# Mutating a nanobody against chorismate mutase

A glycine, the one residue without a side chain, sits in a helix of chorismate mutase from Brevundimonas, amid leucines and charged residues. This surface is the target, and the binder is a nanobody. All structures and binding effects described here come from computation, not from experiment.

Target sequence: MEMERALLRSRIDVIDERIIWLLAARQRLTDAMAAFKTADAVRDDQRIAAVLSHMRSQADVLGLCPEAVERIWGLLMEVSAGRQERRLQAGGG

Starting nanobody: EVQLVESGGGLVQAGESLRLSCAASGSLSFILKMGWYRQPPGKQREGVAAIGVLGRLTYAESVKGRFAISKANAKNTVYLQMNSLRPEDTAVYYCKVQDGSKGYWGQGTQVTVSS

Modelled complex:
Amino acid sequence: MEMERALLRSRIDVIDERIIWLLAARQRLTDAMAAFKTADAVRDDQRIAAVLSHMRSQADVLGLCPEAVERIWGLLMEVSAGRQERRLQAGGG
Amino acid sequence: EVQLVESGGGLVQAGESLRLSCAASGSLSFILKMGWYRQPPGKQREGVAAIGVLGRLTYAESVKGRFAISKANAKNTVYLQMNSLRPEDTAVYYCKVQDGSKGYWGQGTQVTVSS
């Protein structure tokens, strides 16, 4: 019982390390997207809503909580938007 | 299930100030962004100012330095302080709340700036 619990916990830790690496990879790509960012707030809002709706649908298909997945991607996109804005300012355009 | 109550619009002269407010209530889950859009006469709706869940502020270039957005987290309320108003700021102003994947809009409030 305690050994089985420890083994499962260890496997979860391995998965969490993979997730962190994927988040880092994602950030590198969204940082690179800064060069293509436009100043169209309406289009940007529509894009955000579409991404969240898609992730919510994928969560449902995979048996994940759609609300939790929405919050995760919502935060990831907010972090990415802030990084993109800083990169545009630092890069002079 | 989500209701937006806007207030603060009106008729003012150029150079004056107005403060808009928008209170969100109902079945809110996770507010990602709150903000203001406007639709000038005969034109398409455009973004004015927004505040994100992590505090990121966004302003249209035409309002930077004149308008300030803020929020009261405990009340789910967003404010737009509009200073140094110009006739070209005349528009219907709409509050928008992005709650997860769902966007909610207020009914709009008229702001008219006379010269």
């Amino acid at each position: 019982m305690e050994m089985e619990r420890a083994l499962l916990r260890s496997r979860i830790d391995v998965i969490d390390e993979r997730i962190i690496w994927l988040l880092a990879a994602r950030q590198r790509l969204t940082d690179a997207m800064a060069a293509f960012k436009t100043a169209d707030a309406v289009r940007d809002d529509q894009r955000i809503a579409a991404v969240l709706s898609h992730m919510r649908s994928q969560a449902d298909v995979l048996g994940l909580c759609p609300e939790a997945v929405e919050r995760i991607w919502g935060l990831l996109m907010e972090v990415s938007a802030g990084r993109q804005e800083r990169r545009l300012q630092a890069g002079g355009g | 299930e989500v209701q937006l109550v806007e207030s603060g619009g009106g008729l003012v002269q150029a150079g004056e100030s107005l403060r808009l407010s928008c209170a969100a209530s109902g079945s809110l889950s996770f507010i990602l962004k709150m903000g203001w859009y406007r639709q000038p006469p005969g034109k398409q709706r455009e973004g004015v100012a927004a505040i994100g869940v992590l505090g990121r502020l966004t302003y249209a270039e035409s309002v930077k330095g004149r308008f300030a957005i803020s929020k009261a987290n405990a009340k789910n309320t967003v404010y737009l302080q509009m200073n140094s108003l110009r006739p070209e700021d005349t528009a219907v102003y709409y509050c928008k709340v992005q709650d997860g994947s769902k966007g909610y809009w207020g009914q709009g409030t008229q702001v008219t700036v006379s010269s």

Numbering runs sequentially along each chain rather than by an antibody scheme. Initially, the binder's CDR1 loop covers that glycine, target Gly74, while CDR2 meets target Glu78 and CDR3 reaches target Asp45 and Glu70. Each variant mutates the reference, meaning the best binder so far, and is compared with it.

## L32F

Q: Binder Leu32 rests against target Gly74. What happens with phenylalanine there?

A: L32F is computed to be unfavorable. The variant has no reliable pose, so its contacts are unknown. The rigid ring may fit against the helix less readily than leucine does.

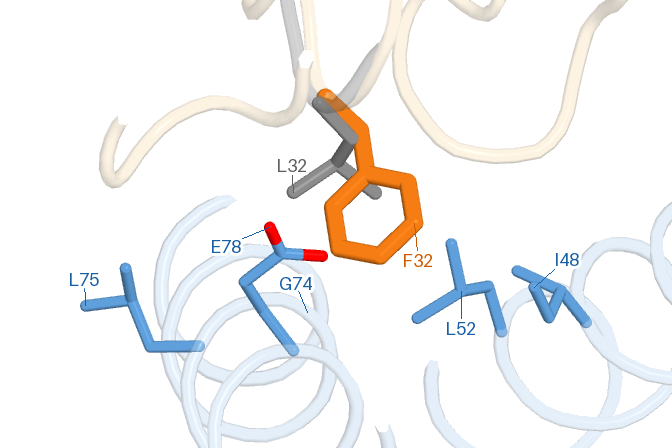
L32F near target Gly74 and Leu75, with the old side chain gray, the new one orange and target residues blue. Each close-up shows one of several predicted models, with close polar atoms joined by dashes; the description keeps to bonds found in a majority of the models.

## Q98R

Q: How does arginine compare with Gln98 in CDR3?

A: Q98R ranks better and becomes the reference. Glutamine only grazes target Ala49, whereas arginine lies against it and forms a salt bridge with target Asp45. Binder Lys33 and Tyr37 lose their bonds to that aspartate, so the long, positive arginine may simply be the better-placed partner.

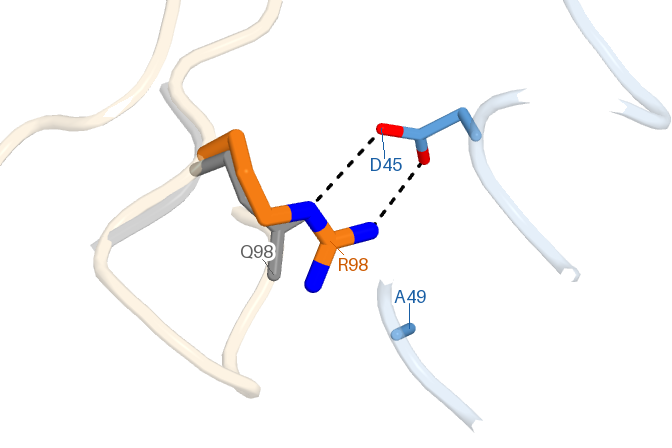
Q98R with target Asp45 and Ala49.

## G100S

Q: Binder Gly100 brushes target Leu52 and Glu70. What does serine do here?

A: The modelled interface deteriorates sharply, and no dependable pose emerges. Perhaps CDR3 needs a backbone shape that glycine adopts most easily.

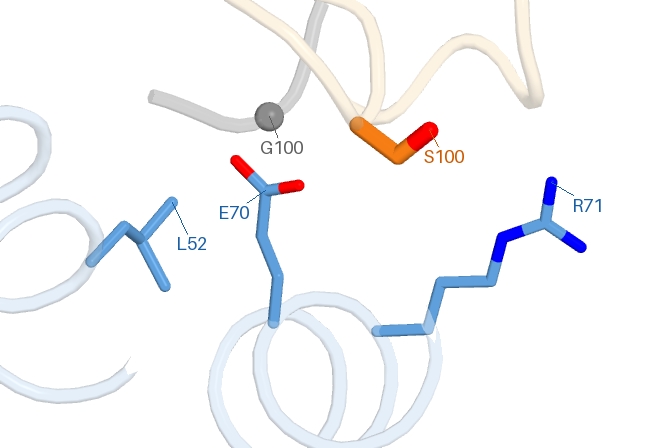
G100S laid onto the reference pose, near target Leu52 and Glu70.

## L32Q/L54F

Q: What if binder Leu32 becomes glutamine and Leu54 becomes phenylalanine?

A: The pair ranks far worse. In the reference, Leu32 covers target Gly74, and Leu54 meets target Leu75 and Glu78. The variant cannot be placed reliably, and either the added polarity or the added bulk could be responsible.

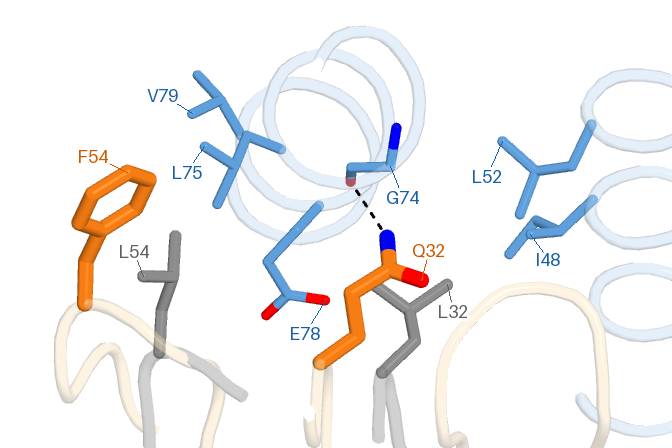
L32Q/L54F with target Gly74, Leu75 and Glu78.

## G100A

Q: How does alanine fare in place of binder Gly100?

A: G100A is predicted to diminish binding greatly. No trustworthy pose shows what replaces glycine's light touch on target Leu52 and Glu70. That a methyl group costs so much suggests sensitive loop geometry.

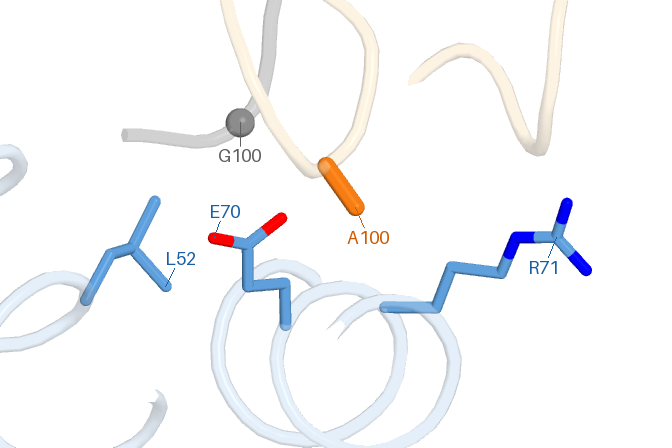
G100A with target Leu52, Glu70 and Arg71.

## S29D/D99K

Q: What follows from making binder Ser29 an aspartate and Asp99 a lysine?

A: The combination is computed to be strongly unfavorable, and its pose is uncertain. Ser29 hydrogen-bonds to target Arg71, while Asp99 has no lasting target contact. An acid near that arginine looks complementary, but its effect cannot be separated from the charge reversal in CDR3.

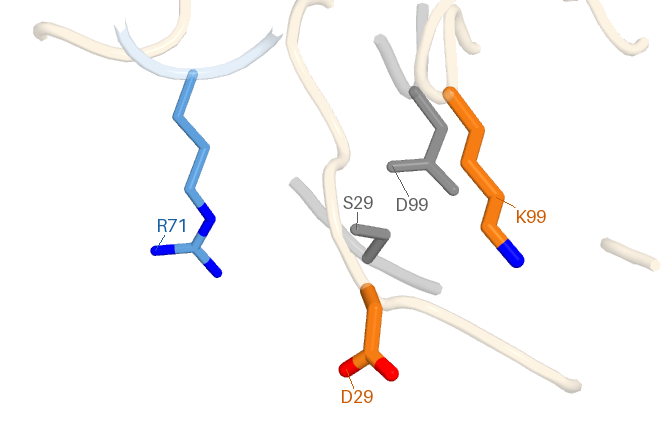
S29D/D99K with target Arg71.

## V53Y/R56L

Q: In CDR2, what comes of changing Val53 to tyrosine and Arg56 to leucine?

A: The modelled interface improves, and both mutations join Q98R in the reference. Tyr53 settles against target Leu75, which valine only skims. Leu56 gives up arginine's salt bridges to target Glu78 and Glu85 and lies against target Glu78, Ala81 and Gly82.

Binder residues 53 to 56 also gain backbone hydrogen bonds with target Glu78, although Ser29 loses its backbone bond to target Arg71. A compact hydrophobic side chain over small helix residues plausibly lets CDR2 sit closer.

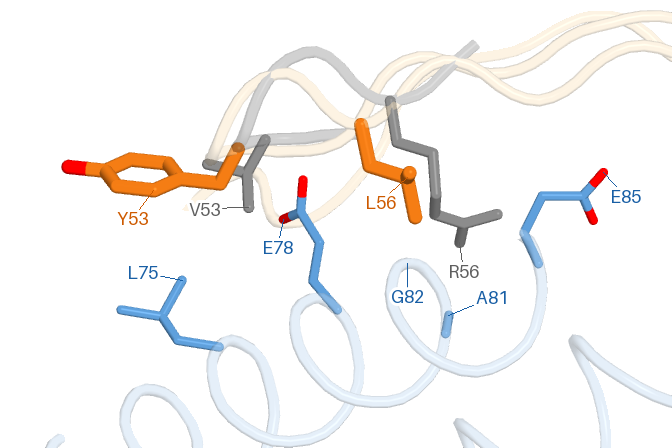
V53Y/R56L with target Leu75, Glu78, Ala81 and Gly82.

## F30Y/G52N

Q: What is the effect of tyrosine at binder Phe30 together with asparagine at Gly52?

A: This variant ranks far worse and lacks a credible pose. Phe30 lies on target Arg71 and Leu75, and Gly52 just reaches target Glu78. Either new polar group might crowd the interface.

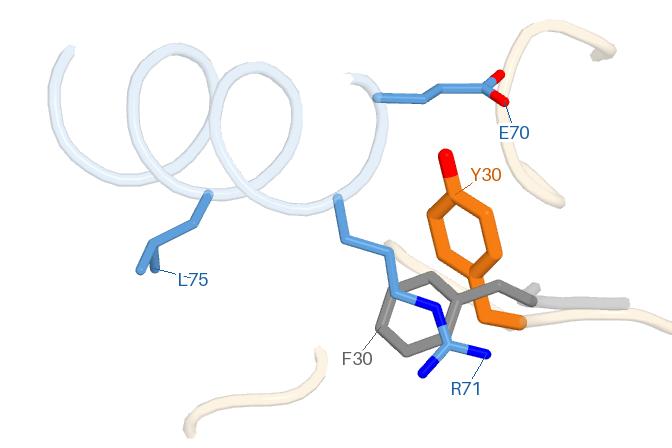
F30Y with target Glu70, Arg71 and Leu75.

## L32F/G52R

Q: How does L32F behave when binder Gly52 also becomes arginine?

A: Predicted binding diminishes steeply. The original residues touch target Gly74 and, faintly, Glu78. Arginine could in principle pair with that glutamate, but there is no reliable pose to support the idea.

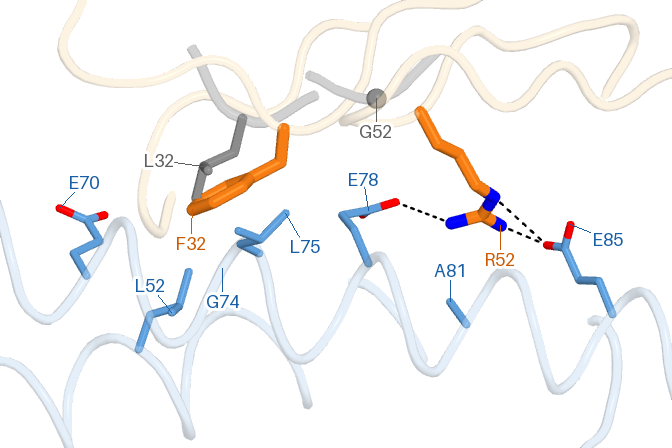
L32F/G52R with target Gly74, Leu75 and Glu78.

## F30N/L32F

Q: What if CDR1's ring moves, with asparagine replacing Phe30 and phenylalanine replacing Leu32?

A: The modelled interface deteriorates badly. Phe32 keeps target Gly74 and adds target Ile48, while Asn30 stays on target Arg71 but loses target Leu75. Uncovering that hydrophobic leucine is a likely cost, though L32F is also unfavorable alone in the starting design.

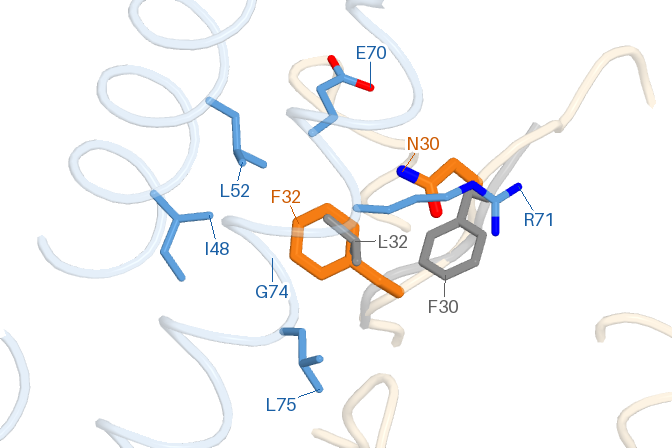
F30N/L32F with target Ile48, Arg71, Gly74 and Leu75.

## S29K/L32T

Q: How do lysine at binder Ser29 and threonine at Leu32 fare?

A: They rank far worse, with the pose unresolved. Lysine would put a positive charge where serine hydrogen-bonds to the positive target Arg71, and threonine may be too short to cover target Gly74. Neither explanation is tested separately.

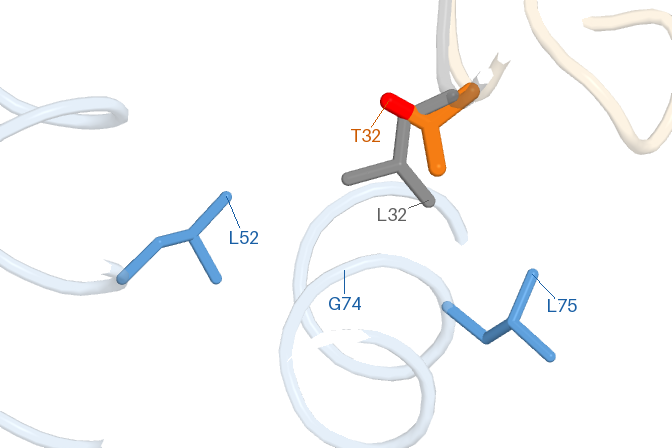
L32T with target Leu52, Gly74 and Leu75.

## K96E/S101Y

Q: In CDR3, what happens when Lys96 becomes glutamate and Ser101 becomes tyrosine?

A: The pair is computed to be unfavorable. Lysine's salt bridge to target Asp45 gives way to a like charge close by. Tyr101 extends its packing to target Ala49 and Arg56 but loses serine's side-chain hydrogen bond to target Glu70. Repulsion and lost bonds probably outweigh the extra packing, even though binder Lys33 regains its salt bridge to the aspartate.

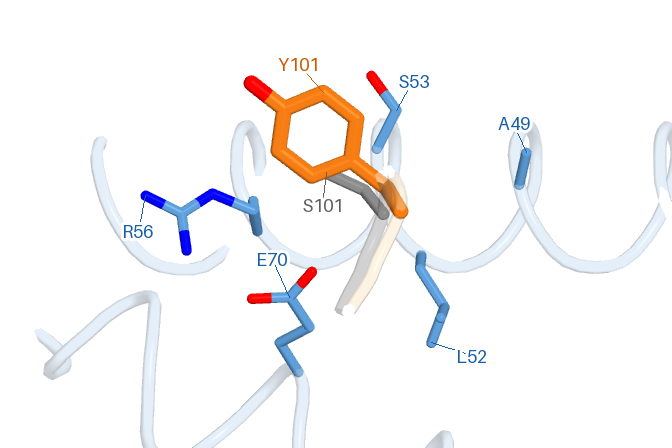
S101Y with target Ala49, Leu52, Arg56 and Glu70.

## L54W

Q: What does tryptophan do in place of binder Leu54?

A: L54W ranks worse. Tryptophan keeps leucine's contacts with target Leu75 and Glu78, reaches target Val79 and hydrogen-bonds to the backbone of target Leu75. These contacts do not explain the decline.

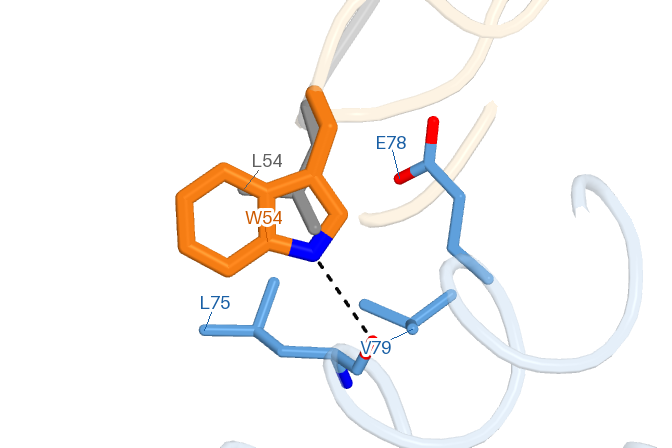
L54W with target Leu75, Glu78 and Val79.

## L56Q

Q: How does glutamine, similar in size but polar, compare with binder Leu56?

A: It is predicted to diminish binding markedly. Glutamine hydrogen-bonds to the backbone of target Glu78 but loses leucine's packing there and on target Ala81 and Gly82. Binder Tyr53 and Leu54 also lose their backbone bonds to the glutamate, suggesting that leucine helps seat the whole loop.

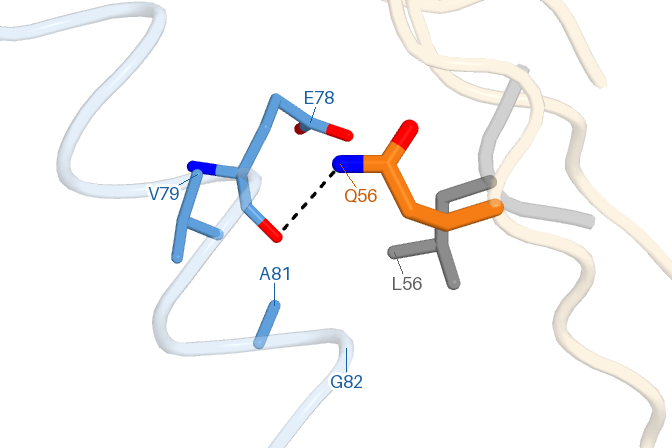
L56Q with target Glu78, Ala81 and Gly82.

## L56R

Q: What if binder position 56 returns to arginine while Tyr53 stays?

A: The reversion is computed to be highly unfavorable. Salt bridges to target Glu78 and Glu85 return, but contact with target Gly82 and CDR2's backbone bonds to target Glu78 disappear. This isolates a contribution from Leu56: close fit appears to matter more here than charge pairing.

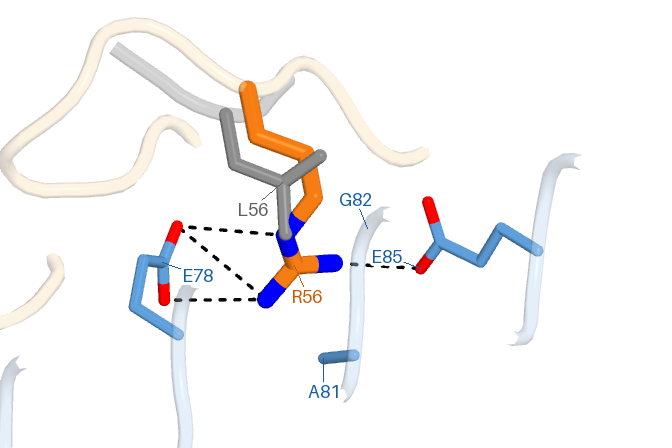
L56R with target Glu78, Ala81, Gly82 and Glu85.

## G100N

Q: What does asparagine bring in place of binder Gly100?

A: The modelled interface deteriorates. Asn100 makes fuller contact with target Glu70, but binder Ser101 loses its backbone hydrogen bond to that residue. Asparagine adopts glycine-like conformations relatively easily, which may explain why it costs less than serine or alanine, though those are compared with an earlier reference.

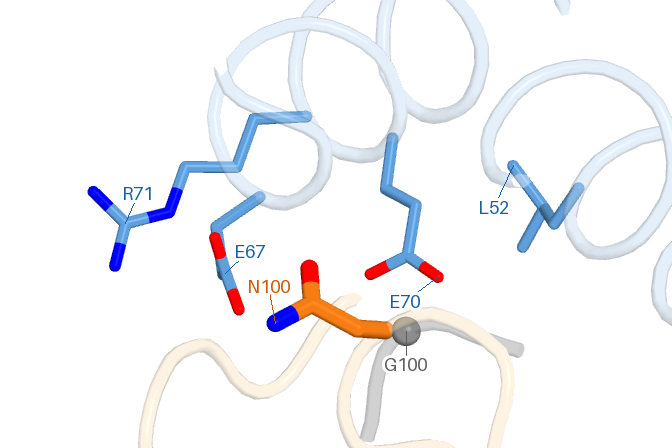
G100N with target Leu52, Glu67, Glu70 and Arg71.

## Y53L/R98Q

Q: What results from leucine at binder Tyr53, with Arg98 returned to glutamine?

A: The variant ranks far worse and cannot be positioned with confidence. It removes both the ring lying on target Leu75 and the charge paired with target Asp45, and either loss could matter.

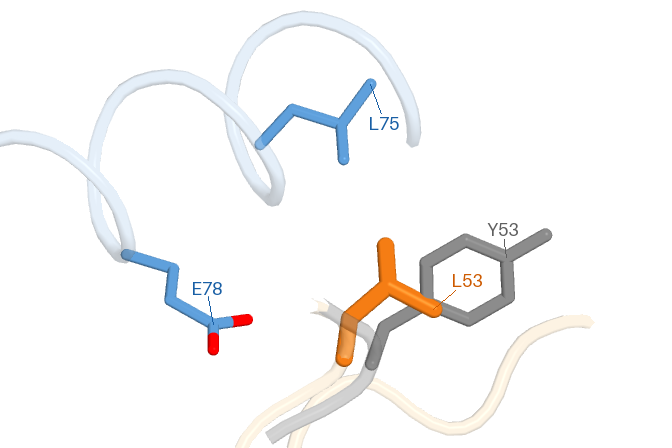
Y53L with target Leu75 and Glu78.

## F30Y/G100L

Q: How does the binder respond to tyrosine at Phe30 and leucine at Gly100?

A: Binding is predicted to diminish greatly, with no convincing pose. Tyrosine might disturb the packing on target Arg71 and Leu75, but the other Gly100 variants suggest that losing glycine beside target Glu70 could be enough.

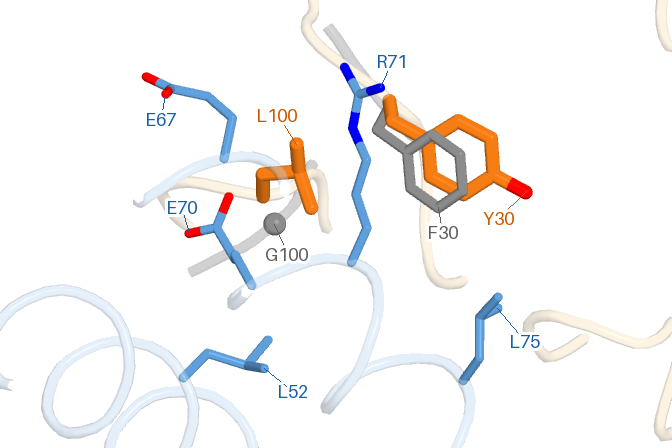
F30Y/G100L laid onto the reference pose, near target Glu70, Arg71 and Leu75.

## K33Y/L57I

Q: What happens when binder Lys33 becomes tyrosine and Leu57 becomes isoleucine?

A: The pair is predicted to boost binding and is carried forward. Lysine only grazes target Asp45 and Ile48, whereas tyrosine lies against target Arg43 and Ile48 and hydrogen-bonds to the aspartate. A ring tipped with a hydroxyl seems suited to this mixed surface. Position 57 has no steady target contact before or after, though an indirect effect remains possible.

The pose also shifts. Binder Ala50 gains contact with target Arg43, and binder Leu32 with target Glu78, while binder Tyr53 and Leu54 lose their backbone bonds to that glutamate.

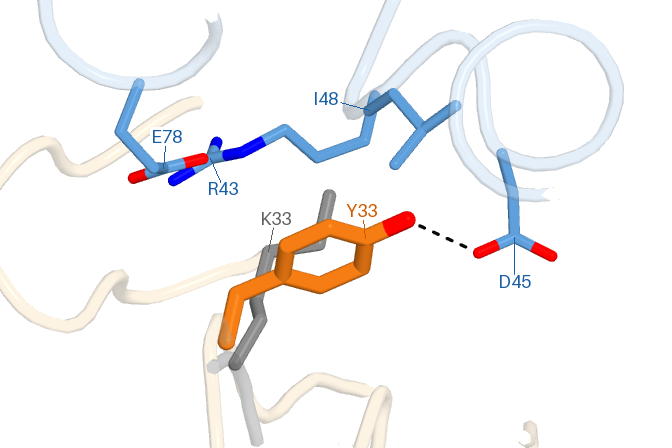
K33Y with target Arg43, Asp45 and Ile48.

## K33Y/V53Y/R56L/L57I/Q98R

The best design overall combines these mutations. It ranks far better than the start, although its predicted interface is only moderately confident.

Final nanobody: EVQLVESGGGLVQAGESLRLSCAASGSLSFILYMGWYRQPPGKQREGVAAIGYLGLITYAESVKGRFAISKANAKNTVYLQMNSLRPEDTAVYYCKVRDGSKGYWGQGTQVTVSS

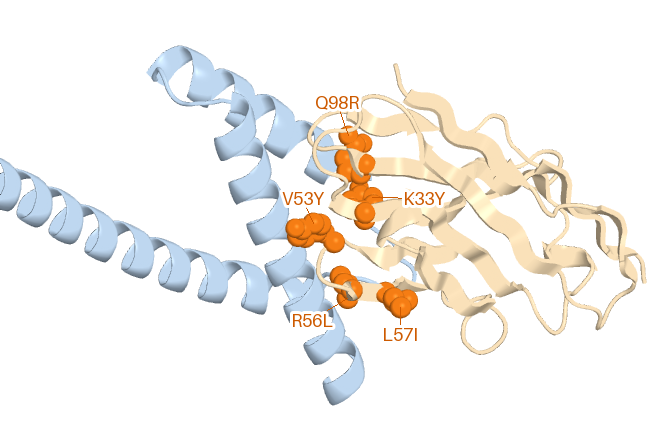
The final complex, with the target pale blue, the binder pale orange and mutated side chains as orange spheres.

## What this target wants from a binder

Along the target helix from Arg71 to Gly82, the predictions favor hydrophobic cover: aromatic rings at binder positions 30 and 53, and leucines at 32, 54 and 56. Single mutations support the leucines, whereas the rings are changed only alongside other residues.

Around target Asp45, they favor positive side chains at binder positions 96 and 98, and probably tyrosine at 33. Binder Ser29 and Ser101 supply hydrogen bonds to target Arg71 and Glu70 respectively.

The predictions argue against replacing binder Gly100, enlarging Leu32 or Leu54 to aromatics, or putting glutamine or arginine at 56. An acid facing target Asp45 is probably best avoided too. Added contacts or salt bridges alone do not ensure a better modelled interface, especially when backbone hydrogen bonds are lost in exchange.